# Reshaping a nanobody against the sulfurtransferase GlpE

The target is the thiosulfate sulfurtransferase GlpE from Clostridia, possibly a single domain of it, and the binder is a nanobody. Every verdict on binding rests on predicted structures, so both structures and outcomes are computed rather than measured.

Target sequence: MFQIETISAKMLDYYVERSDAVIIDLRDPAAYRRGHVRNAVNIPYRELEEYLEKKQDQKYHFPKDKLLIFYCDRGGASMQAARSLARQGCRTRSVIGGFAAYRGRNLVRG

Starting nanobody: QVQLQESGGGLVQAGGSLRLSCAASGNIDIPLREGWYRQAPGKEREFVASISGLGSTDYADSVKGRFTISRDNAKNTVYLQMNSLKPEDTAVYYCAVLFMGRGPNAGIDEYWGQGTQVTVSS

Folding the sequences together gives this model.
Amino acid sequence: MFQIETISAKMLDYYVERSDAVIIDLRDPAAYRRGHVRNAVNIPYRELEEYLEKKQDQKYHFPKDKLLIFYCDRGGASMQAARSLARQGCRTRSVIGGFAAYRGRNLVRG
Amino acid sequence: QVQLQESGGGLVQAGGSLRLSCAASGNIDIPLREGWYRQAPGKEREFVASISGLGSTDYADSVKGRFTISRDNAKNTVYLQMNSLKPEDTAVYYCAVLFMGRGPNAGIDEYWGQGTQVTVSS
Repeated sequence: MFQIETISAKMLDYYVERSDAVIIDLRDPAAYRRGHVRNAVNIPYRELEEYLEKKQDQKYHFPKDKLLIFYCDRGGASMQAARSLARQGCRTRSVIGGFAAYRGRNLVRG
Repeated sequence: QVQLQESGGGLVQAGGSLRLSCAASGNIDIPLREGWYRQAPGKEREFVASISGLGSTDYADSVKGRFTISRDNAKNTVYLQMNSLKPEDTAVYYCAVLFMGRGPNAGIDEYWGQGTQVTVSS
């Protein structure tokens, strides 16, 4: 039985208000400010990579008791992020088609 | 819990300078991003500047070249040096910090200060 690592962009609206999920926007800060999914936390992918490379020397911990939902612009980086965190024991999902595919009701700026 | 205290605001004439401070205290963990935002009366809050836990800085176009964000890790304090101030910089300035909590059950949390008034007279 396969664990699904991806979700559709439409599913983001379901997770916005859930306390057992964290939505992570991997785009650069300017893109995030121009528009993002409400409650998403901005962790640019380059910074995420550096945090992960330094995990042995620093205590960077991502929550293991929450679903980590990653999106980027079109889905490539978010799949890499989801796999990297899953290897560390986190529950993860990547959004198919990224923010470019999002048409939901929780689009905000700032 | 993390507590943020802004200071350094006040009244200054156009062309002047101010340095804002944001001191973080409490159960502080690893900062992912620290920043300054401002809100003028009747307007939406807007981004001013940020610094990442890795030292990368970002600025709004309206303040580039005039404002500088920096961090003193020993004091857990973030600074905003504001030079060449203009009347349009008048606002309440807020610091905000995004923390990654410690341990496998900790979350990613955002904290805001109470704000400090900056008034630039012409």

Numbering runs sequentially along each chain, not by an antibody scheme. Residues belong to the binder unless called target residues.

The starting design uses all three binding loops. In CDR1, L32 lies against target I43 and Y51, and R33 forms a salt bridge with target E47. In CDR2, L54 rests on the helix carrying target E47, E50 and Y51, while D58 pairs with target R33, which also touches framework F47. In CDR3, L98, M100 and I108 cover target V41 and the target loop from Y60 to F62, and R102 sits near the similarly charged target K59.

Each trial changes the baseline, meaning the best design so far.

## Trial 1: A106G

A106G is predicted to make the binder far less potent. A106, in CDR3, only grazes target P63, yet the variant has no reliable pose. So small a contact hardly explains this; glycine's extra flexibility may unsettle the loop in this particular design. The baseline stays.

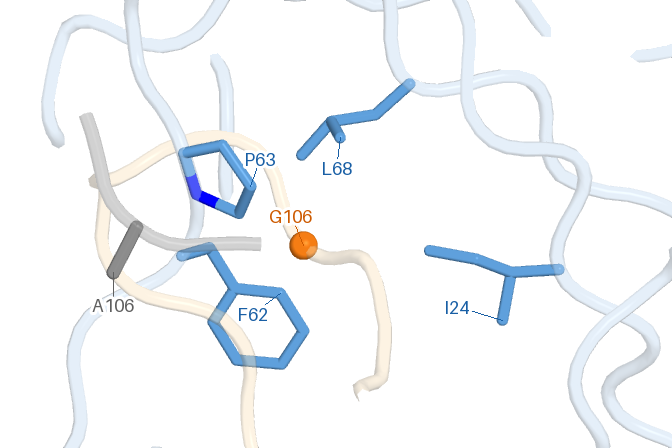
A106G laid onto the earlier pose near target I24, F62, P63 and L68, with the old side chain gray, the new one orange and target residues blue. Dashes in these pictures mark polar contacts in a single prediction; the discussion ignores those that don't recur across predictions.

## Trial 2: S52Y, P104Q, N105K

Should the binder carry S52Y, P104Q and N105K, its predicted affinity holds about steady. In CDR2, serine hardly reaches target E47, whereas tyrosine lies against target P29, P44 and E47 and hydrogen-bonds to target N42. In CDR3, Q104 loses proline's faint contacts and K105 loosens the hold on target D65. The pose shifts, costing L32 its grip on target Y51 and R33 its salt bridge. Gains and losses may cancel, and nothing is kept.

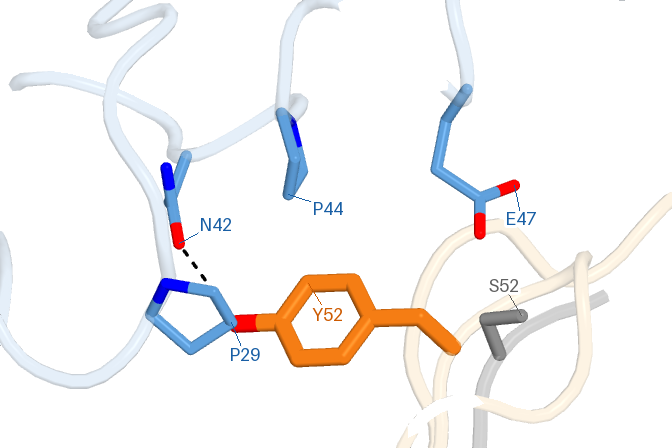
S52Y with target P29, N42, P44 and E47.

## Trial 3: L32G, D58S, R102S

For the L32G, D58S and R102S variant, modelled binding is much worse, and no dependable pose emerges. Glycine removes the side chain lying on target I43 and Y51, and serine cannot replace D58's salt bridge to target R33. R102S removes a possible repulsion from target K59, but individual effects cannot be separated. All three are dropped.

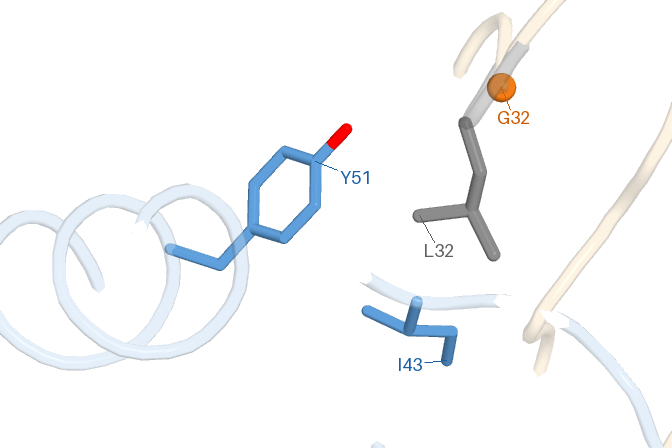
L32G laid onto the earlier pose, with target I43 and Y51.

## Trial 4: E34M, G53W, I108L

Predicted binding under E34M, G53W and I108L is improved. Position 34, in CDR1, has no steady contact before or after. G53 merely brushes target Y51, while tryptophan spreads across target E50, Y51 and K54. L108 keeps target F62 and trades target V41 for I24 and I43. D29 gains a hydrogen bond to target Y51, though L32 loses its own.

Broader nonpolar coverage plausibly helps, but no single change can claim the credit. All three enter the baseline.

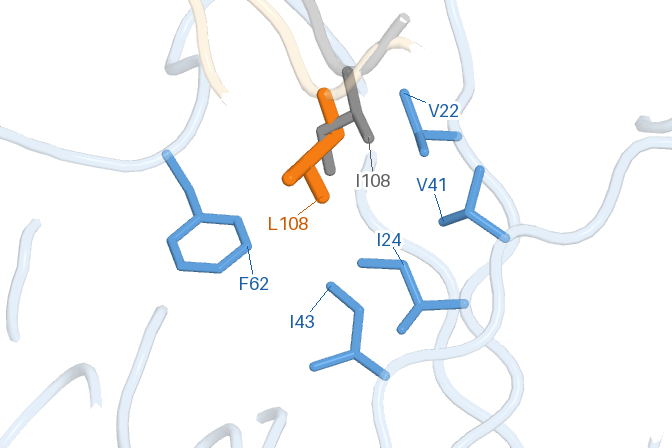
I108L with target V22, I24, V41, I43 and F62.

## Trial 5: R33F

Let's talk about R33F. It is predicted to hurt binding badly, leaving no trustworthy pose. Phenylalanine cannot form arginine's salt bridge with target E47. That bridge also vanishes in trial 2 at no net cost, however, so a poor fit for the rigid ring may matter too. R33 stays.

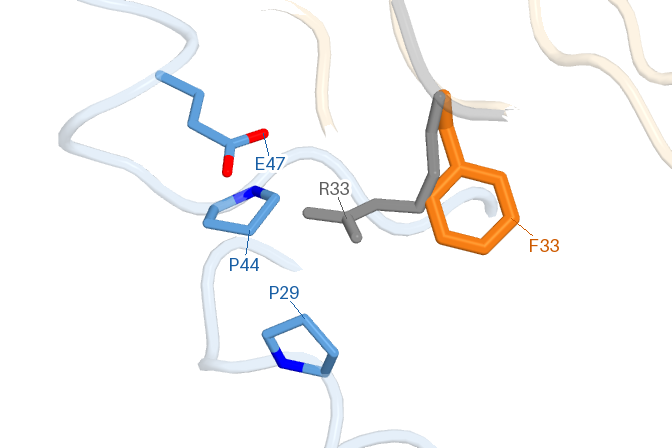
R33F laid onto the earlier pose, with target P29, P44 and E47.

## Trial 6: D29F

D29F is expected to leave the binder about equally potent. This CDR1 aspartate hydrogen-bonds to target Y51 and pairs with target K55. Phenylalanine instead leans on target Y60, to which R102 gains a hydrogen bond. The exchange of polar contacts for aromatic ones appears even, and D29 remains.

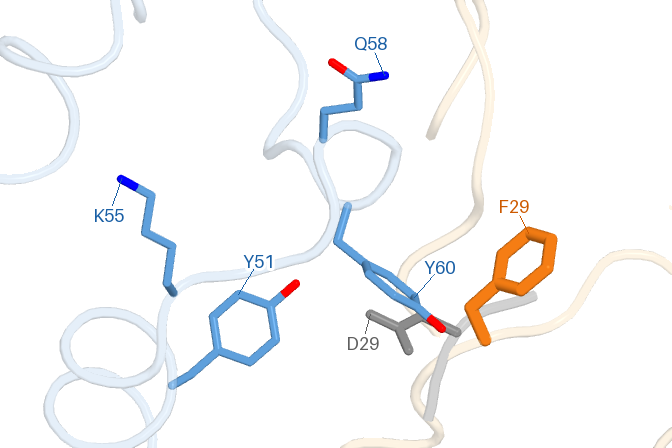
D29F with target Y51, K55, Q58 and Y60.

## Trial 7: L54N, S56R, L98G

Should the binder carry L54N, S56R and L98G, its computed affinity falls sharply, with no convincing pose. L54 rests on target E47 and E50, S56 just reaches target E47, and L98 covers target V41 and I43. Arginine might seem suited to the acidic helix, but it arrives as both leucines go, and their lost nonpolar surface is a likely cost. The baseline is unchanged.

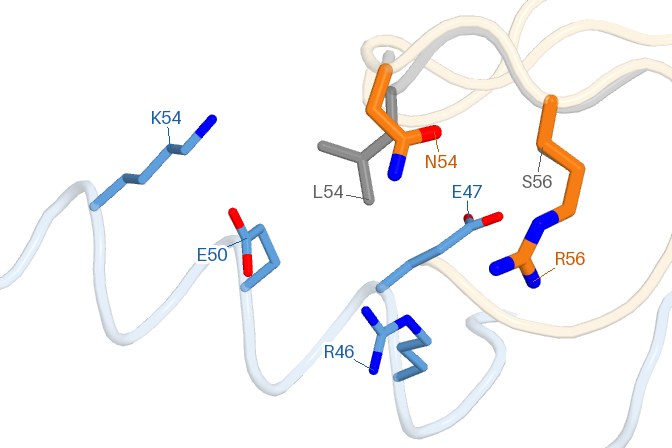
L54N and S56R laid onto the earlier pose, with target R46, E47, E50 and K54.

## Trial 8: A106G

For the A106G variant of the current baseline, predicted binding is much worse. The nanobody adopts a different pose, with position 106 leaving target P63 to skim target D28 and R34. As in trial 1, a looser CDR3 is a possible cause in this setting. Alanine stays.

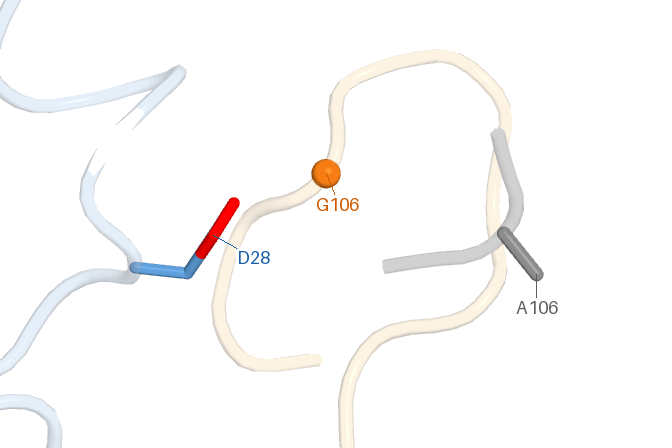
A106G near target D28, with the old binder laid onto the new pose.

## Trial 9: R33K, R102Y, L108V

Modelled binding under R33K, R102Y and L108V is severely impaired, and the pose is uncertain. Lysine keeps the charge that pairs with target E47 but changes its geometry. Tyrosine replaces an arginine that only grazes target Y60. Valine is shorter than leucine and may underfill the patch of target I24, I43 and F62. Any of these could be responsible, and none is retained.

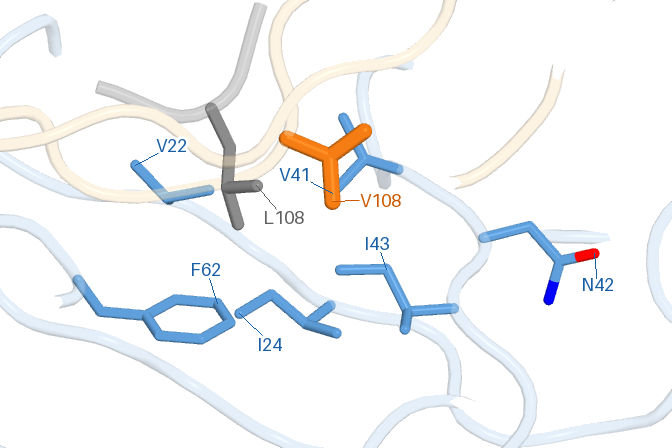
L108V laid onto the earlier pose, with target V22, I24, V41, N42, I43 and F62.

## Trial 10: I30L, S52Y, A106G

Let's talk about I30L, S52Y and A106G. Together they are predicted to help binding greatly. In CDR1, position 30 goes from brushing target K55 to resting on target Y60. Y52 replaces serine's hydrogen bond to target E47 with contacts across target P29, N42, P44 and E47, including a hydrogen bond to N42. G106 lightly touches target H61, F62 and P63. The backbones of W53 and L54 now hydrogen-bond to target E47, while R33 loses its salt bridge.

All three are carried forward. A106G does poorly alone, and S52Y gives no net gain with its partners in trial 2, so context appears to matter. Glycine may be helpful here or merely tolerated.

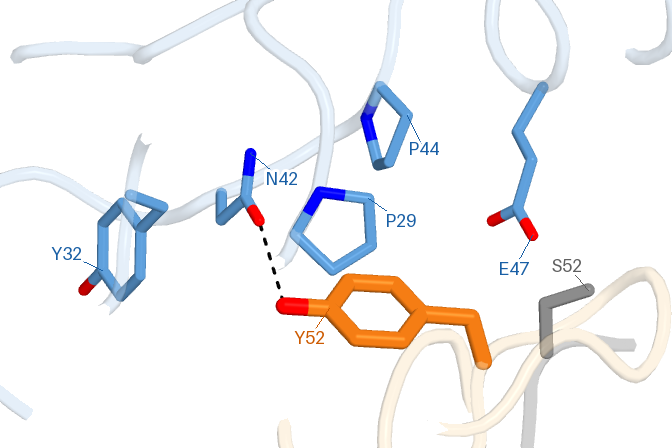
S52Y with target P29, Y32, N42, P44 and E47.

## Trial 11: L98F, R102E, N105Q

L98F, R102E and N105Q are predicted to render the binder much less potent. The pose shifts, and F98 loses leucine's contact with target V41. Glutamate could in principle attract target K59, yet E102 leaves target Y60 and only skims target K66. Q105 moves from the edge of the target loop to hydrogen-bond with target E17. CDR3 seems to have been displaced, and the changes are discarded.

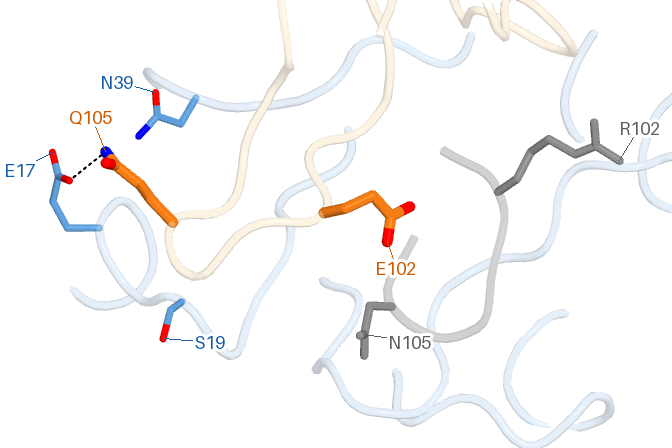
N105Q and R102E with target E17, S19 and N39, the old binder laid onto the new pose.

## Trial 12: Y52R

Should the binder carry Y52R, its predicted affinity drops steeply. Arginine still touches target P29 and hydrogen-bonds to target N42, but no longer lies against target N42, P44 or E47. The pose shifts, and W53 loses its backbone bond to target E47. This single change suggests that the ring's broad surface matters beyond the hydrogen bond. Y52 stays.

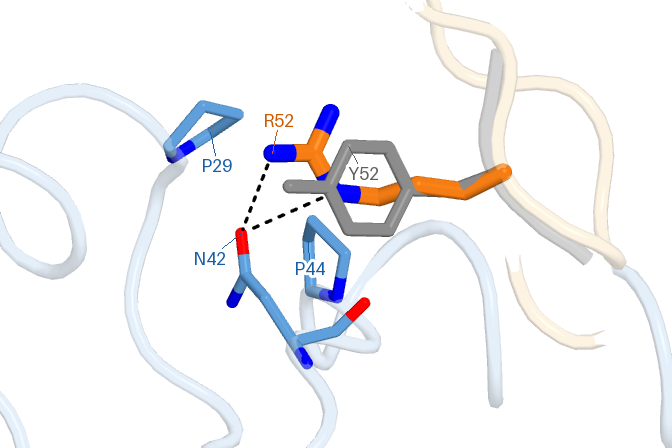
Y52R with target P29, N42 and P44, the old binder laid onto the new pose.

## Trial 13: R102N

For the R102N variant, computed binding is worse. Asparagine removes the like charge beside target K59 and contacts both target K59 and Y60. However, the backbone hydrogen bonds from G103 to target K59 and from P104 to target K64 disappear, and new contacts elsewhere do not make up the difference. Arginine may support the loop's alignment despite its charge, and it remains.

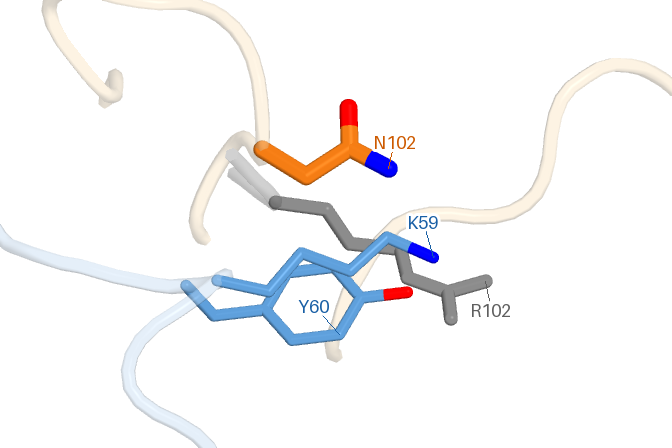
R102N with target K59 and Y60.

## Trial 14: Y52S, W53G, M100F

Predicted binding under Y52S, W53G and M100F is heavily impaired, with no settled pose. The first two changes strip CDR2 of the rings covering target P29, P44, E47, E50 and Y51. The third puts a rigid ring where flexible methionine fits against target Y51, Y60, H61 and F62. The lost CDR2 surface is a plausible cause, though not an isolated one. The baseline holds.

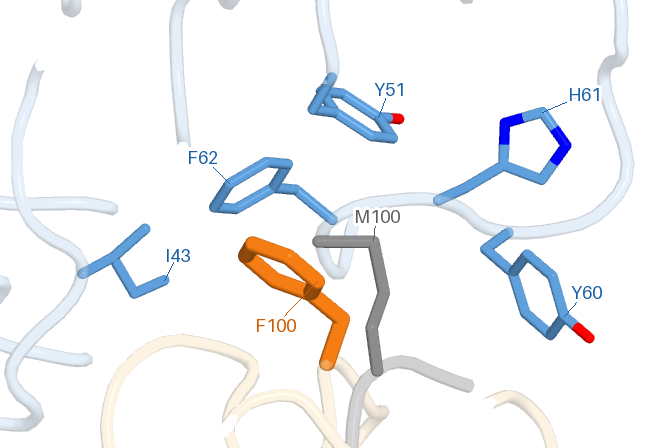
M100F laid onto the earlier pose, with target I43, Y51, Y60, H61 and F62.

## Trial 15: W53G, M100F, R102G

Let's talk about W53G, M100F and R102G. They are expected to hurt binding substantially. G53 keeps the backbone bond to target E47 but loses tryptophan's coverage of the helix. F100 reaches target I43 while letting go of target Y60 and H61, and G102 has no steady contact. The backbone bonds of G103 and P104 vanish, as in trial 13. Both CDR2 and CDR3 seem to lose their grip, and none of this is kept.

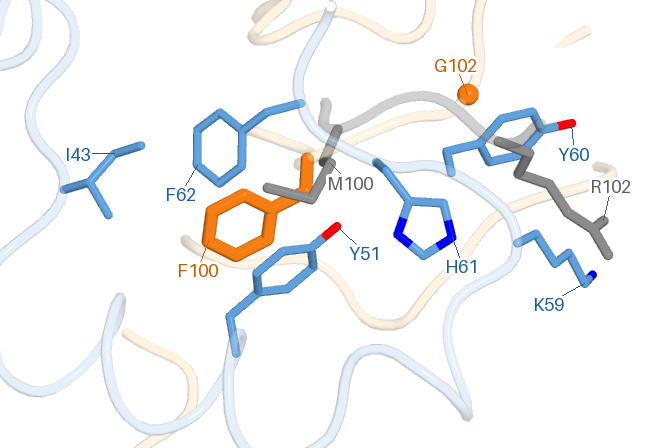
M100F and R102G with target I43, Y51, K59, Y60, H61 and F62.

## Trial 16: D58M

D58M is predicted to leave the binder far less potent. Methionine keeps aspartate's contact with target P29 but loses both the packing and the salt bridge with target R33. W53 also loses its backbone bond to target E47. The charge pair probably helps anchor CDR2, so D58 stays.

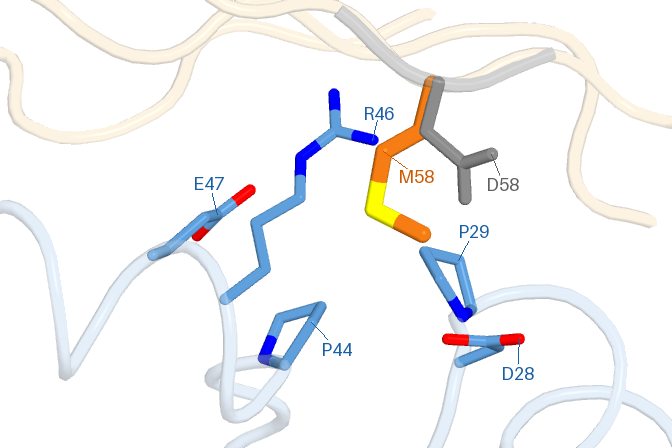
D58M with target D28, P29, P44, R46 and E47, the old binder laid onto the new pose.

## Trial 17: L98N, R102T, G107E

Should the binder carry L98N, R102T and G107E, its modelled affinity falls a long way, and it takes a different pose. N98 loses target V41, and T102 leaves target Y60 to graze target K66. E107 gives up glycine's backbone pairing with target H61 and only brushes target N39 and V41. These polar side chains may suit the nonpolar surface poorly, although their effects are entangled. All are dropped.

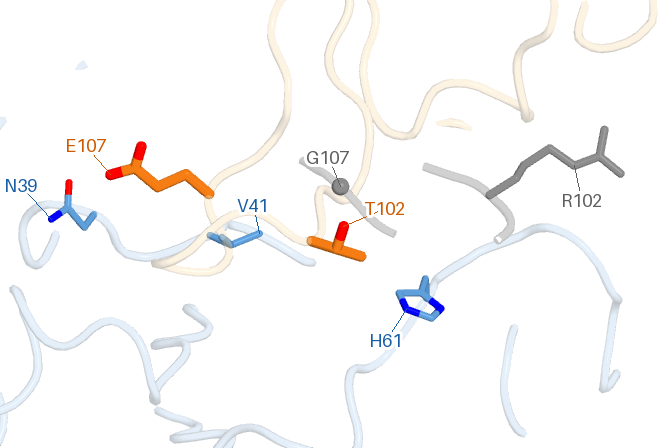
G107E and R102T with target N39, V41 and H61, the old binder laid onto the new pose.

## Trial 18: E110L

For the E110L variant, predicted binding is better. Neither glutamate nor leucine at this CDR3 position makes steady contact with the target, so contacts do not explain the gain. An indirect effect on loop shape or overall charge is possible. E110L joins the baseline.

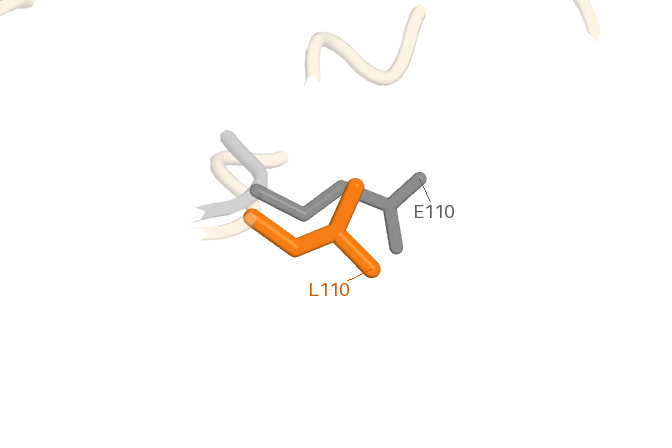
E110L, with no target residue close enough to be drawn.

## Trial 19: M100V, N105F, G107L

Computed binding under M100V, N105F and G107L is greatly impaired. The shorter V100 keeps target Y60, H61 and F62 but no longer reaches target Y51. F105 loses the backbone pairing with target K64, whereas L107 preserves the one with target H61. Y52 also loses its hold on target N42. These losses may outweigh new CDR1 contacts with target Y51, and the baseline stands.

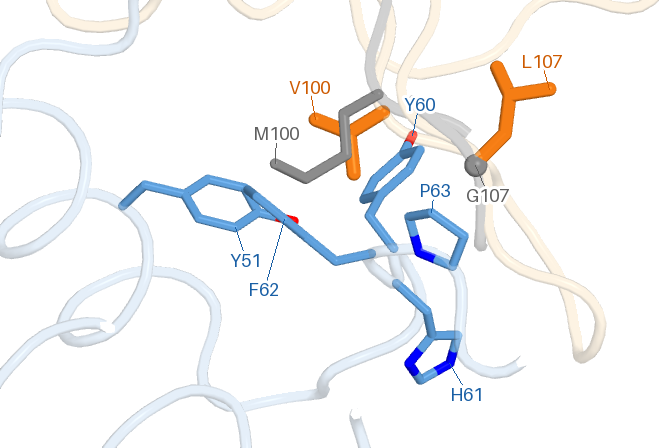
M100V and G107L with target Y51, Y60, H61, F62 and P63.

## The resulting design

The best design overall comes from trial 18 and carries I30L, E34M, S52Y, G53W, A106G, I108L and E110L. Its interface is modelled with confidence, and it is predicted to bind far better than the start.

Final nanobody: QVQLQESGGGLVQAGGSLRLSCAASGNIDLPLRMGWYRQAPGKEREFVASIYWLGSTDYADSVKGRFTISRDNAKNTVYLQMNSLKPEDTAVYYCAVLFMGRGPNGGLDLYWGQGTQVTVSS

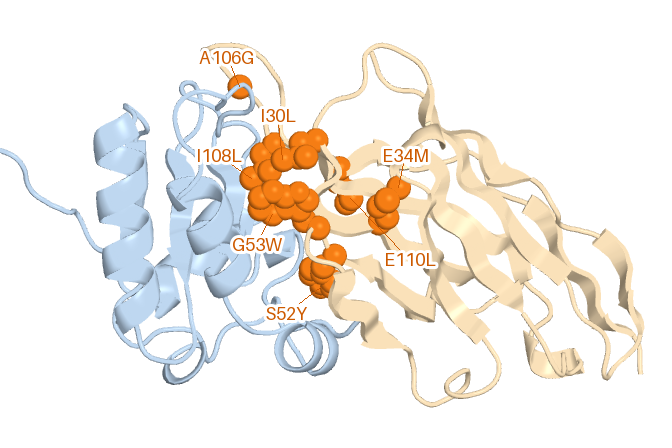
The whole final complex, with the target pale blue, the binder pale orange and side chains that differ from the start as orange spheres.

## What this target wants

Around target P29, N42, P44 and the E47 helix, the predictions favor broad aromatic side chains in CDR2. Y52 supplies both a ring and a hydrogen bond, W53 covers the helix, and L54 lies alongside. Target R33 calls for an acidic partner, D58, with F47 beside it. Single changes support Y52 and D58, while the case for W53 and L54 rests on combinations.

On target I24, V41, I43, Y60 and F62, the models favor aliphatic side chains: leucines at 30, 32, 98 and 108, and a long, flexible methionine at 100. They also favor a CDR3 whose backbone hydrogen-bonds to target K59, H61 and K64 through positions 101, 103, 104, 105 and 107. Arginine at 102 seems to support this arrangement, and leucine is preferred to glutamate at 110 without steady contact.

The predictions argue against removing the CDR2 rings, replacing D58 with a nonpolar residue, putting phenylalanine at 33, or swapping R102 merely to relieve a like charge. Glycine at 106 is disfavored alone and appears in a better design only alongside L30 and Y52.